How does a small helical protein grip a surface that offers so few side chains to hold? The target is a nuclear transport factor 2 family protein from Kineosporia, and the site runs along a helix rich in glycine and alanine, with charged residues toward one end and aromatic residues nearby. A binder has to accommodate all of these at once. Every structure and binding verdict here is computed, and none has been tested by experiment.

The target sequence is: MSTALPTVIVQWLDRINHRDAQGAGECFAEDAVFHYAMPHPPVRGRDGIRGMFAGQAATYVKISWEVTAFAVDGPRVWMERVDRFFTAQGREIAIECAGVAEVHDGLITEVRDYVDLSTWEQRSKS

The starting minibinder, 65 residues long, is: GKFIRKVLEVFDEEDDAEEQVKRIKEALKEYLENGGFGDDVDEDDRQLAIHFAYFLDPELAEELQ

The two are predicted to dock like this:
Amino acid sequence: MSTALPTVIVQWLDRINHRDAQGAGECFAEDAVFHYAMPHPPVRGRDGIRGMFAGQAATYVKISWEVTAFAVDGPRVWMERVDRFFTAQGREIAIECAGVAEVHDGLITEVRDYVDLSTWEQRSKS
Amino acid sequence: GKFIRKVLEVFDEEDDAEEQVKRIKEALKEYLENGGFGDDVDEDDRQLAIHFAYFLDPELAEELQ
Repeated sequence: MSTALPTVIVQWLDRINHRDAQGAGECFAEDAVFHYAMPHPPVRGRDGIRGMFAGQAATYVKISWEVTAFAVDGPRVWMERVDRFFTAQGREIAIECAGVAEVHDGLITEVRDYVDLSTWEQRSKS
Repeated sequence: GKFIRKVLEVFDEEDDAEEQVKRIKEALKEYLENGGFGDDVDEDDRQLAIHFAYFLDPELAEELQ
């Protein structure tokens, strides 16, 4: 079943939680793909992925992504998370998601996240 | 492509988060007004712009529907 999250996954999430977009992007392979909300098309490439994280880091004054359950199956890391974003006005927006990350040669090569975008849209507005 | 490079440039050049957000939203609006979702658009730029619309600017995401 699961044992421990691979080092690169721990690093990625830690860097996200410190709003370190450059460091978070370095966790990804140069040609990695990031599906931020399956089945939407992915953001492709390390530069685009770093841009995605940079946009989040600039927009929210605090980010706290919490892994609530995980399992590791070879290169595949399955996670459930609650991703918390905090606005400059002091409001918390939390969204539940599940996803899989694929890790090869110590780098993340793909992430596929499943999230209810309609719920996100409603919570981000309220 | 050019949009990704602009986004990274803003984060490299600007230290103030409020100004970063302002410049990023301006860049996104300019990208979309200049045919950013057109047929011959760099696909990597397009996908970053869509992500920004959904997660950084909910009002714009409604316009995309």

Each mutant is made from the best design so far, called the incumbent, and compared with it. Replacements are always in the binder, and target residues are identified as such.

Q: Is predicted binding better after A17Q and F52L, or not?

A: Better, yes, and this mutant becomes the incumbent. In helix 2, A17 only grazes target A58, whereas glutamine rests against it and hydrogen-bonds to the backbone of target A57, A58 and Y60. In helix 3, L52 loosens the contact that phenylalanine makes with target G51 and G55. An amide suits exposed backbone and plausibly explains the gain, although neither replacement is tested alone.

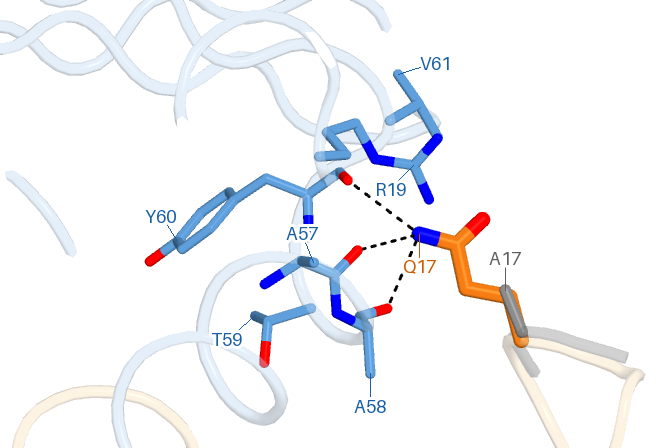
A17Q beside target A57, A58 and Y60, with the old side chain gray, the new one orange and target residues blue. Each close-up shows one of several predicted models, with close polar atoms joined by dashes; only those that persist from model to model count as bonds in the text.

Q: Suppose L8D, Q17Y and L48W are present. Is this expected to be a poorer binder?

A: Yes, a far poorer one, with no reliable bound arrangement. Aspartate would put a negative charge beside target D47, tyrosine removes the hydrogen-bonding amide, and tryptophan may crowd target G51 and M52, where L48 sits. Any of these could be responsible.

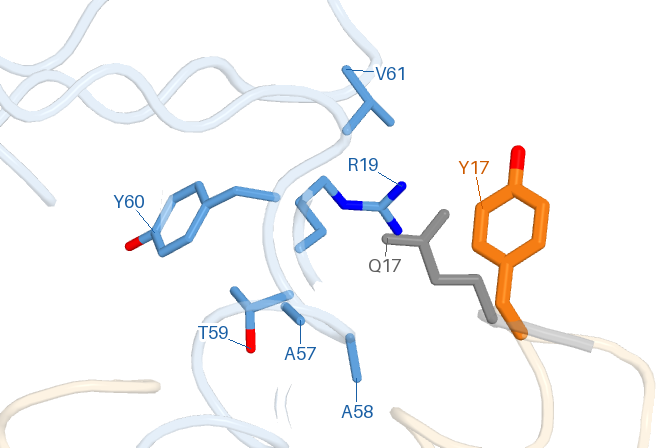
Q17Y laid onto the incumbent's pose, near target A57, A58 and Y60.

Q: Is the mutant with F11I, L48K and F55M worth pursuing for binding?

A: No, it is predicted to bind far worse, and its placement is uncertain. In the incumbent, F11 covers target A54, G55 and A58, while F55 nestles among target Q56, Y60, F85 and W120. Removing both rings while bringing a charge to position 48 probably strips away too much nonpolar contact.

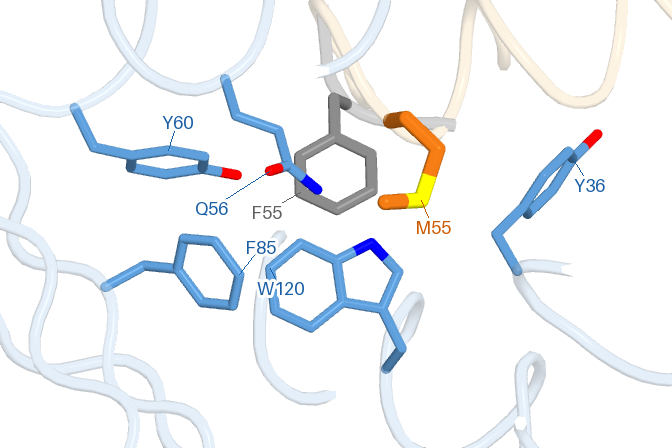
F55M among target Y36, Q56, Y60, F85 and W120.

Q: Does modelled binding improve after L8V and D44G, or not?

A: It does not; it is worse, and no dependable pose emerges. L8 in helix 1 lies against target D47 and R50, and D44 in helix 3 forms a salt bridge with target R44. Valine has less reach, and glycine gives up the charge and may loosen its helix, so either could contribute.

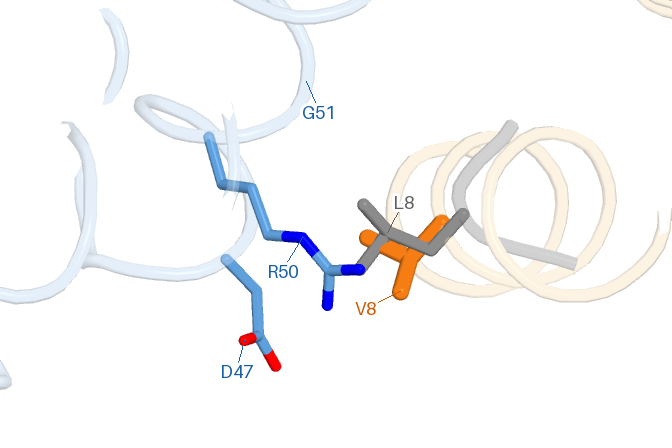
L8V near target D47, R50 and G51.

Q: Suppose L8V comes with Q65N instead. Does the binder become a poorer one?

A: Yes, far poorer in the prediction, again without a settled pose. Q65 is the last residue of the chain and makes no lasting target contact. Suspicion therefore falls on the valine shared with the previous mutant, though the contacts do not explain why this pair fares worse.

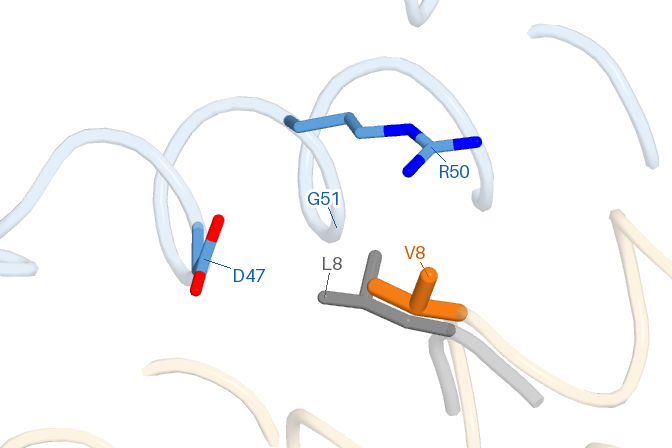
L8V with target D47, R50 and G51 alongside.

Q: Is the L8A mutant worth pursuing for binding?

A: No, it is computed to bind worse. Alanine loses the contact with target D47 and only brushes target R50. This single replacement shows that L8 matters, probably because leucine is long enough to lie along the carbon portions of those charged side chains.

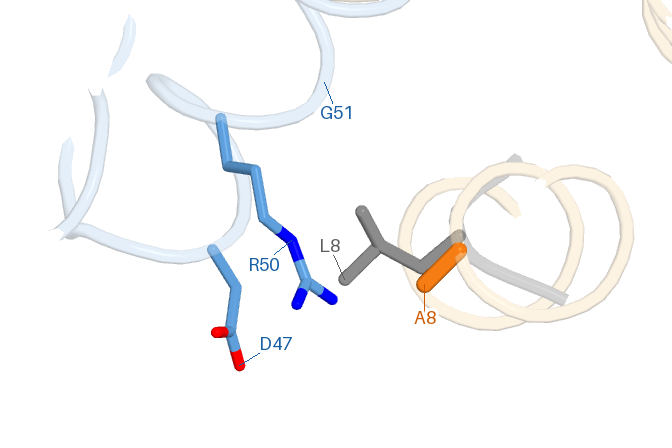
L8A facing target D47, R50 and G51.

Q: Is binding expected to be better after F11M and Q20A, or not?

A: No, it is expected to be worse. Methionine still meets target A54 and A58 but leaves target G55, and A20 in helix 2 scarcely reaches target A58. Q17 also loses its hydrogen bond to target A57. A flat ring may cover glycine better than a flexible chain does, but the shortened residue 20 could matter as much.

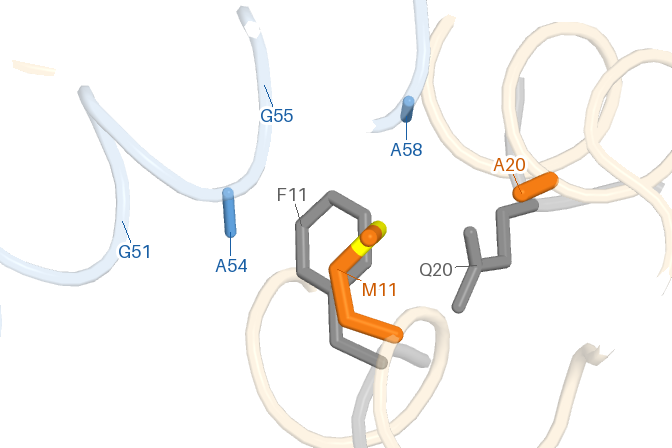
F11M and Q20A along target G51, A54, G55 and A58.

Q: Suppose F11Y, R23K and E59D are present. Does this make a poorer binder?

A: No, the prediction is for a better one, and all three replacements pass into the incumbent. Tyrosine keeps a ring against target A54, now also meets target A21 and A57, and hydrogen-bonds to the backbone of target R19 and A21. Nearby, binder D12 gains a salt bridge with target R50. Positions 23 and 59 make no sustained target contact before or after, so the added hydroxyl is the likeliest cause, though it is not isolated.

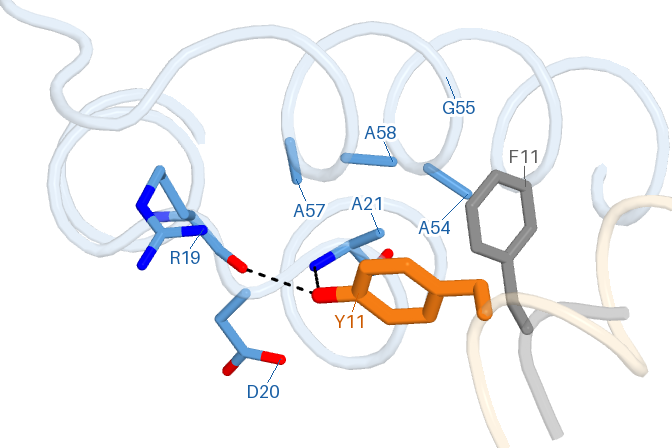
F11Y beside target R19, A21, A54 and A57.

Q: Is the Q17W mutant worth pursuing for binding?

A: No, its predicted binding is far worse. Tryptophan leans on target Y60 and V61 but gives up glutamine's hydrogen bonds to the backbone of target A57, A58 and Y60. Extra nonpolar surface apparently cannot replace a well-placed amide at the end of this target helix.

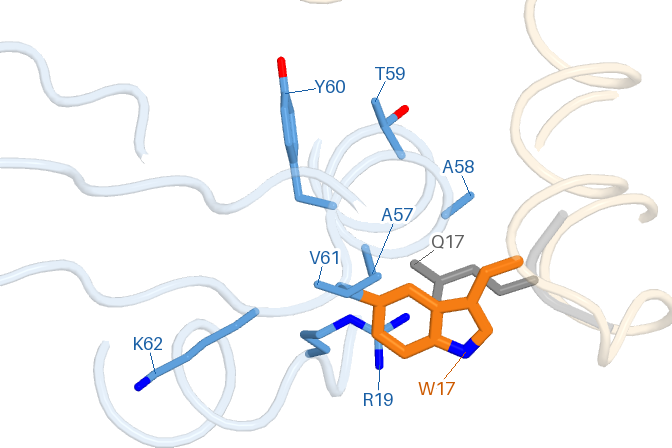
Q17W near target A57, A58, Y60 and V61.

Q: Is computed binding better after V21A, or not?

A: Better, yes, and the incumbent now carries it. Binder V21 in helix 2 presses against target A58 and T59, whereas alanine hardly touches them. The contacts alone do not explain the gain; perhaps the smaller side chain lets its neighbours settle more comfortably.

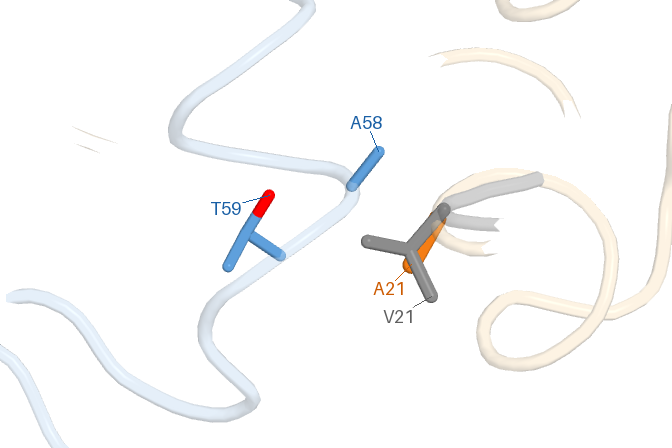
V21A opposite target A58 and T59.

Q: Suppose V10A is present. Is the binder predicted to become poorer?

A: No, it is about as good as before, and the incumbent stays. Neither side chain at this helix 1 position holds a contact with the target. Elsewhere, binder A21 gains a contact with target A58 as binder Q20 loses one, which looks like an even trade.

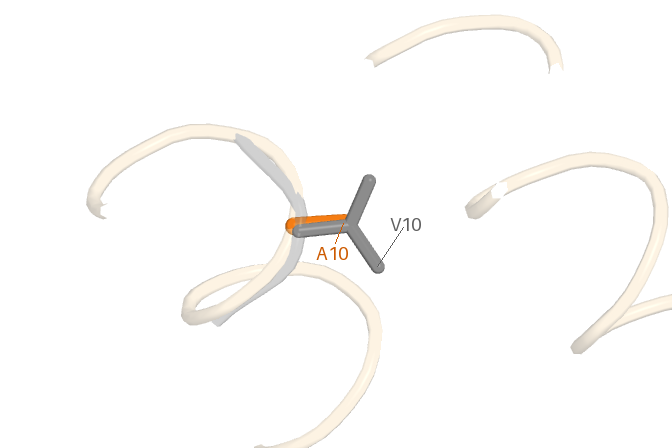
V10A, with no target residue close enough to draw.

Q: Does the Y11L mutant merit pursuing for binding?

A: No, it is modelled to bind far worse. Leucine retains target A54 but loses the contact with target A21 and the hydrogen bonds to the backbone of target R19 and A21. The salt bridge from D12 to target R50 goes too. Nonpolar bulk alone seems insufficient here, which supports a role for tyrosine's ring and hydroxyl.

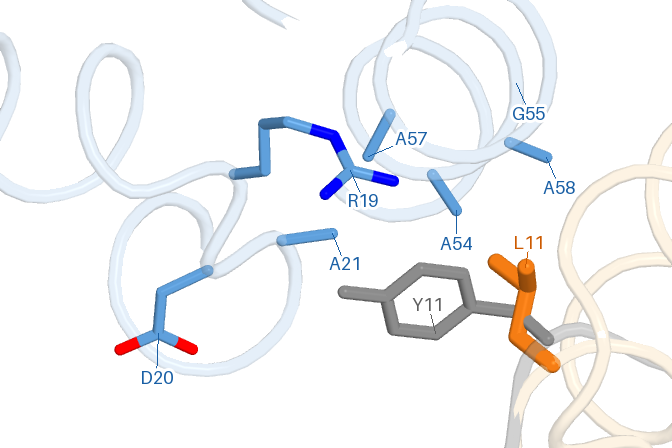
Y11L near target R19, A21 and A54.

Q: Is predicted binding better after K2E, D12E and G36Y, or not?

A: Not better; it is essentially unchanged, and none of these is kept. Binder positions 2 and 36 stay out of steady contact. E12 only skims target Q22 and R50, losing aspartate's salt bridge, which suggests that this charge pair is dispensable.

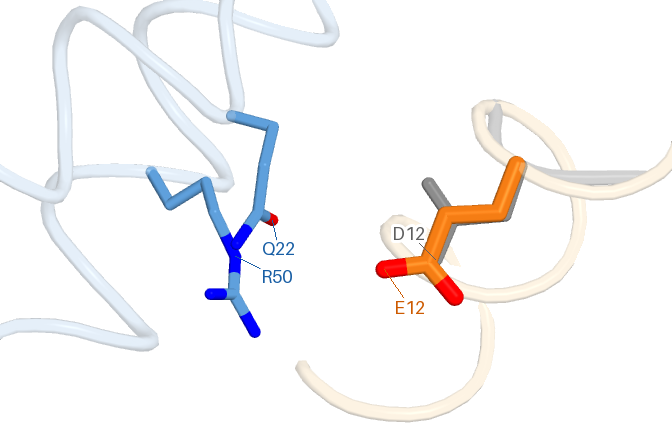
D12E beside target Q22 and R50.

Q: Suppose V7R, Q47I and L56Y are present. Is a poorer binder expected?

A: Yes, a much poorer one, which cannot be placed with confidence. In the incumbent, V7 sits on target G51, L56 on target G55 and T59, and Q47 along target P41, P42 and V43. Glycines let helices approach closely, so arginine and tyrosine may not fit, while branched isoleucine may suit the proline loop poorly. The effects cannot be separated.

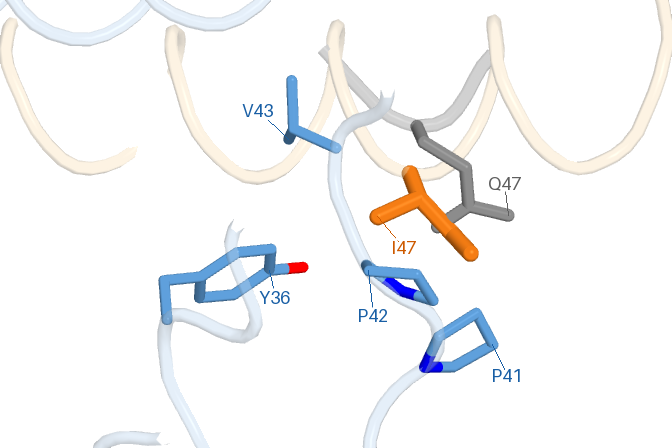
Q47I laid onto the incumbent's pose, near target Y36, P41, P42 and V43.

Q: Is the mutant with H51A and P58V worth pursuing?

A: Not for binding, which is predicted to stay about the same, so the incumbent stands. A51 keeps histidine's contact with target Y36 but loses target M52, which F55 picks up. In helix 4, V58 adds target E121 to proline's contact with target K125. Gains and losses may simply cancel.

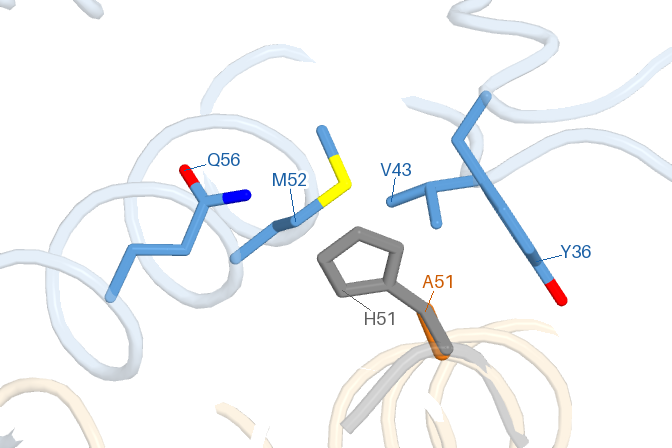
H51A among target Y36, V43, M52 and Q56.

Q: Is modelled binding better after I50L and Q65E, or not?

A: Not better, just similar, and neither is carried forward. Isoleucine and leucine at position 50 both merely graze target Y36. E65 brings a like charge near target E121, but a chain end can probably move enough to ease the repulsion.

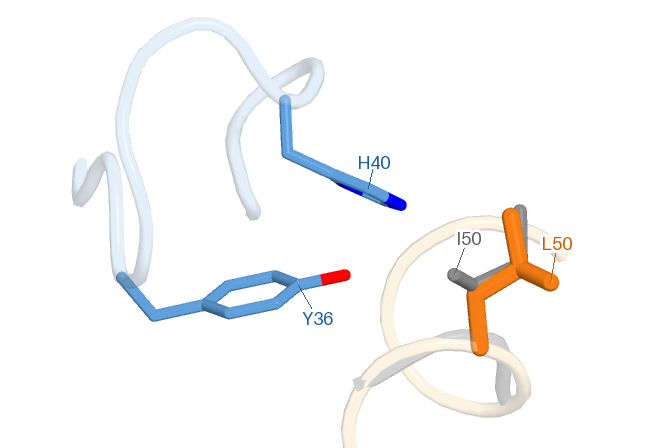
I50L near target Y36 and H40.

Q: Suppose L8W, Q17Y and F55P are present. Does the binder become poorer?

A: Yes, it is predicted to be far poorer, with no trustworthy pose. Proline removes the ring that meets target Y36, L117 and W120 and is likely to distort helix 3. Tyrosine again displaces the amide at position 17, and tryptophan may be too bulky at position 8. No one replacement can be singled out.

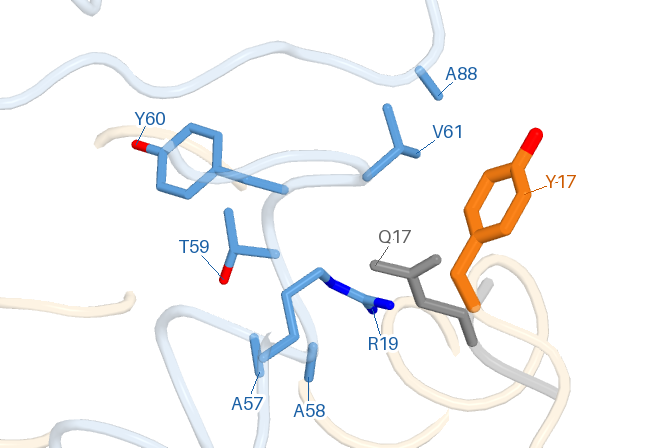
Q17Y beside target A57, A58, Y60 and V61.

Q: Is the E9K mutant worth pursuing?

A: Not for binding; the computed result is about the same, and E9 stays. Neither residue at this helix 1 position engages the target steadily, which probably explains why even a charge reversal is tolerated.

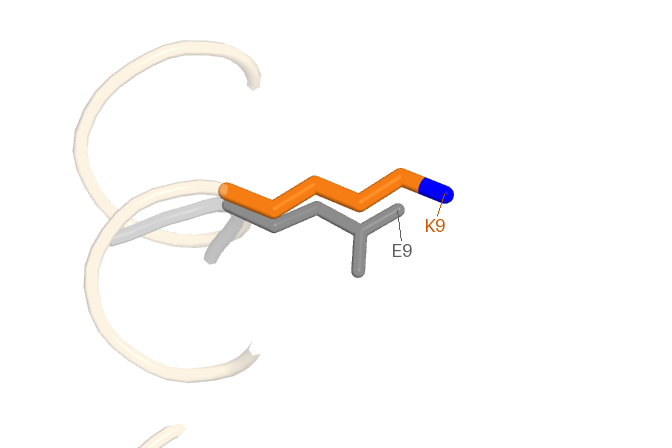
E9K, with no target residue near enough to be shown.

Q: Is predicted binding better after I4Y, F55H and P58F, or not?

A: No, it is far worse. Y4 keeps target D47 but loses target G48. H55 hydrogen-bonds to target Y60 and sits among target Q56, F85 and W120, leaving target Y36 and L117, while F58 spreads over target W120, E121, S124 and K125. Meanwhile Y11 loses its hydrogen bond to target A21, Y54 leaves target H40, and L56 leaves target G55. The new contacts seem to come at the expense of more useful ones.

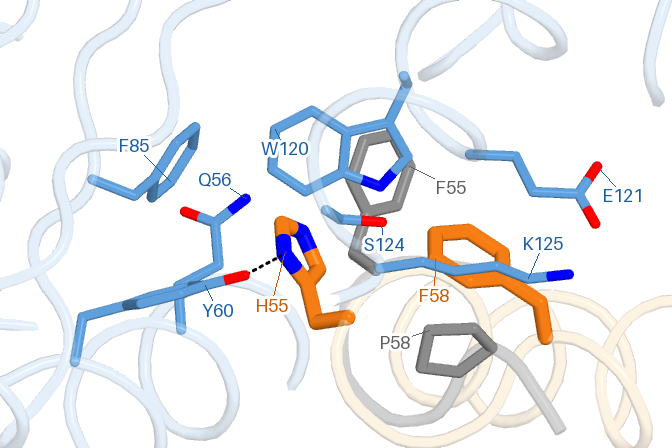
F55H and P58F near target Y60, F85, W120, E121 and K125.

The best design overall is the incumbent established by V21A. It carries F11Y, A17Q, V21A, R23K, F52L and E59D, has a confidently modelled interface, and is predicted to bind far better than the starting design.

Its sequence is: GKFIRKVLEVYDEEDDQEEQAKKIKEALKEYLENGGFGDDVDEDDRQLAIHLAYFLDPDLAEELQ

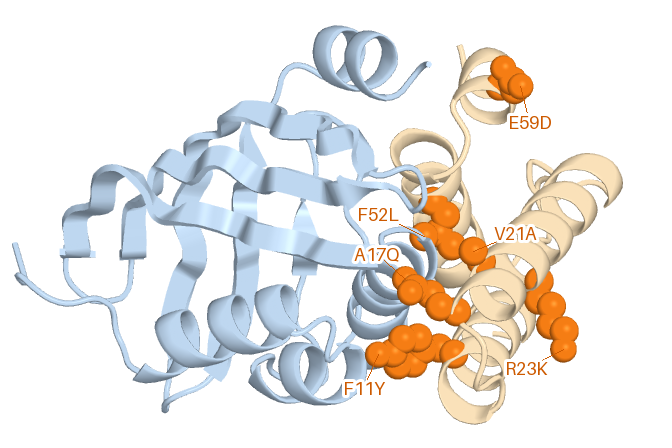
The whole final complex, with the target pale blue, the binder pale orange and the side chains that differ from the start as orange spheres.

The predictions favor a binder that hydrogen-bonds to this target's exposed backbone. Tyrosine at position 11 reaches target R19 and A21, and glutamine at position 17 reaches target A57, A58 and Y60. Leucine at position 8 is favored against target D47 and R50, and alanine is preferred to valine at position 21, opposite target A58 and T59. Single replacements support each of these choices.

With less certainty, because the evidence comes from combined replacements, the predictions favor keeping F55 among the target's aromatic residues and keeping the aliphatic I4, V7, L48 and L56 against its glycine-rich helix. They argue against adding bulk or charge over those glycines, shortening L8, or trading the hydrogen bonds of Y11 and Q17 for nonpolar contact, and they offer little reward for changing positions 9 and 10, which lie outside the interface.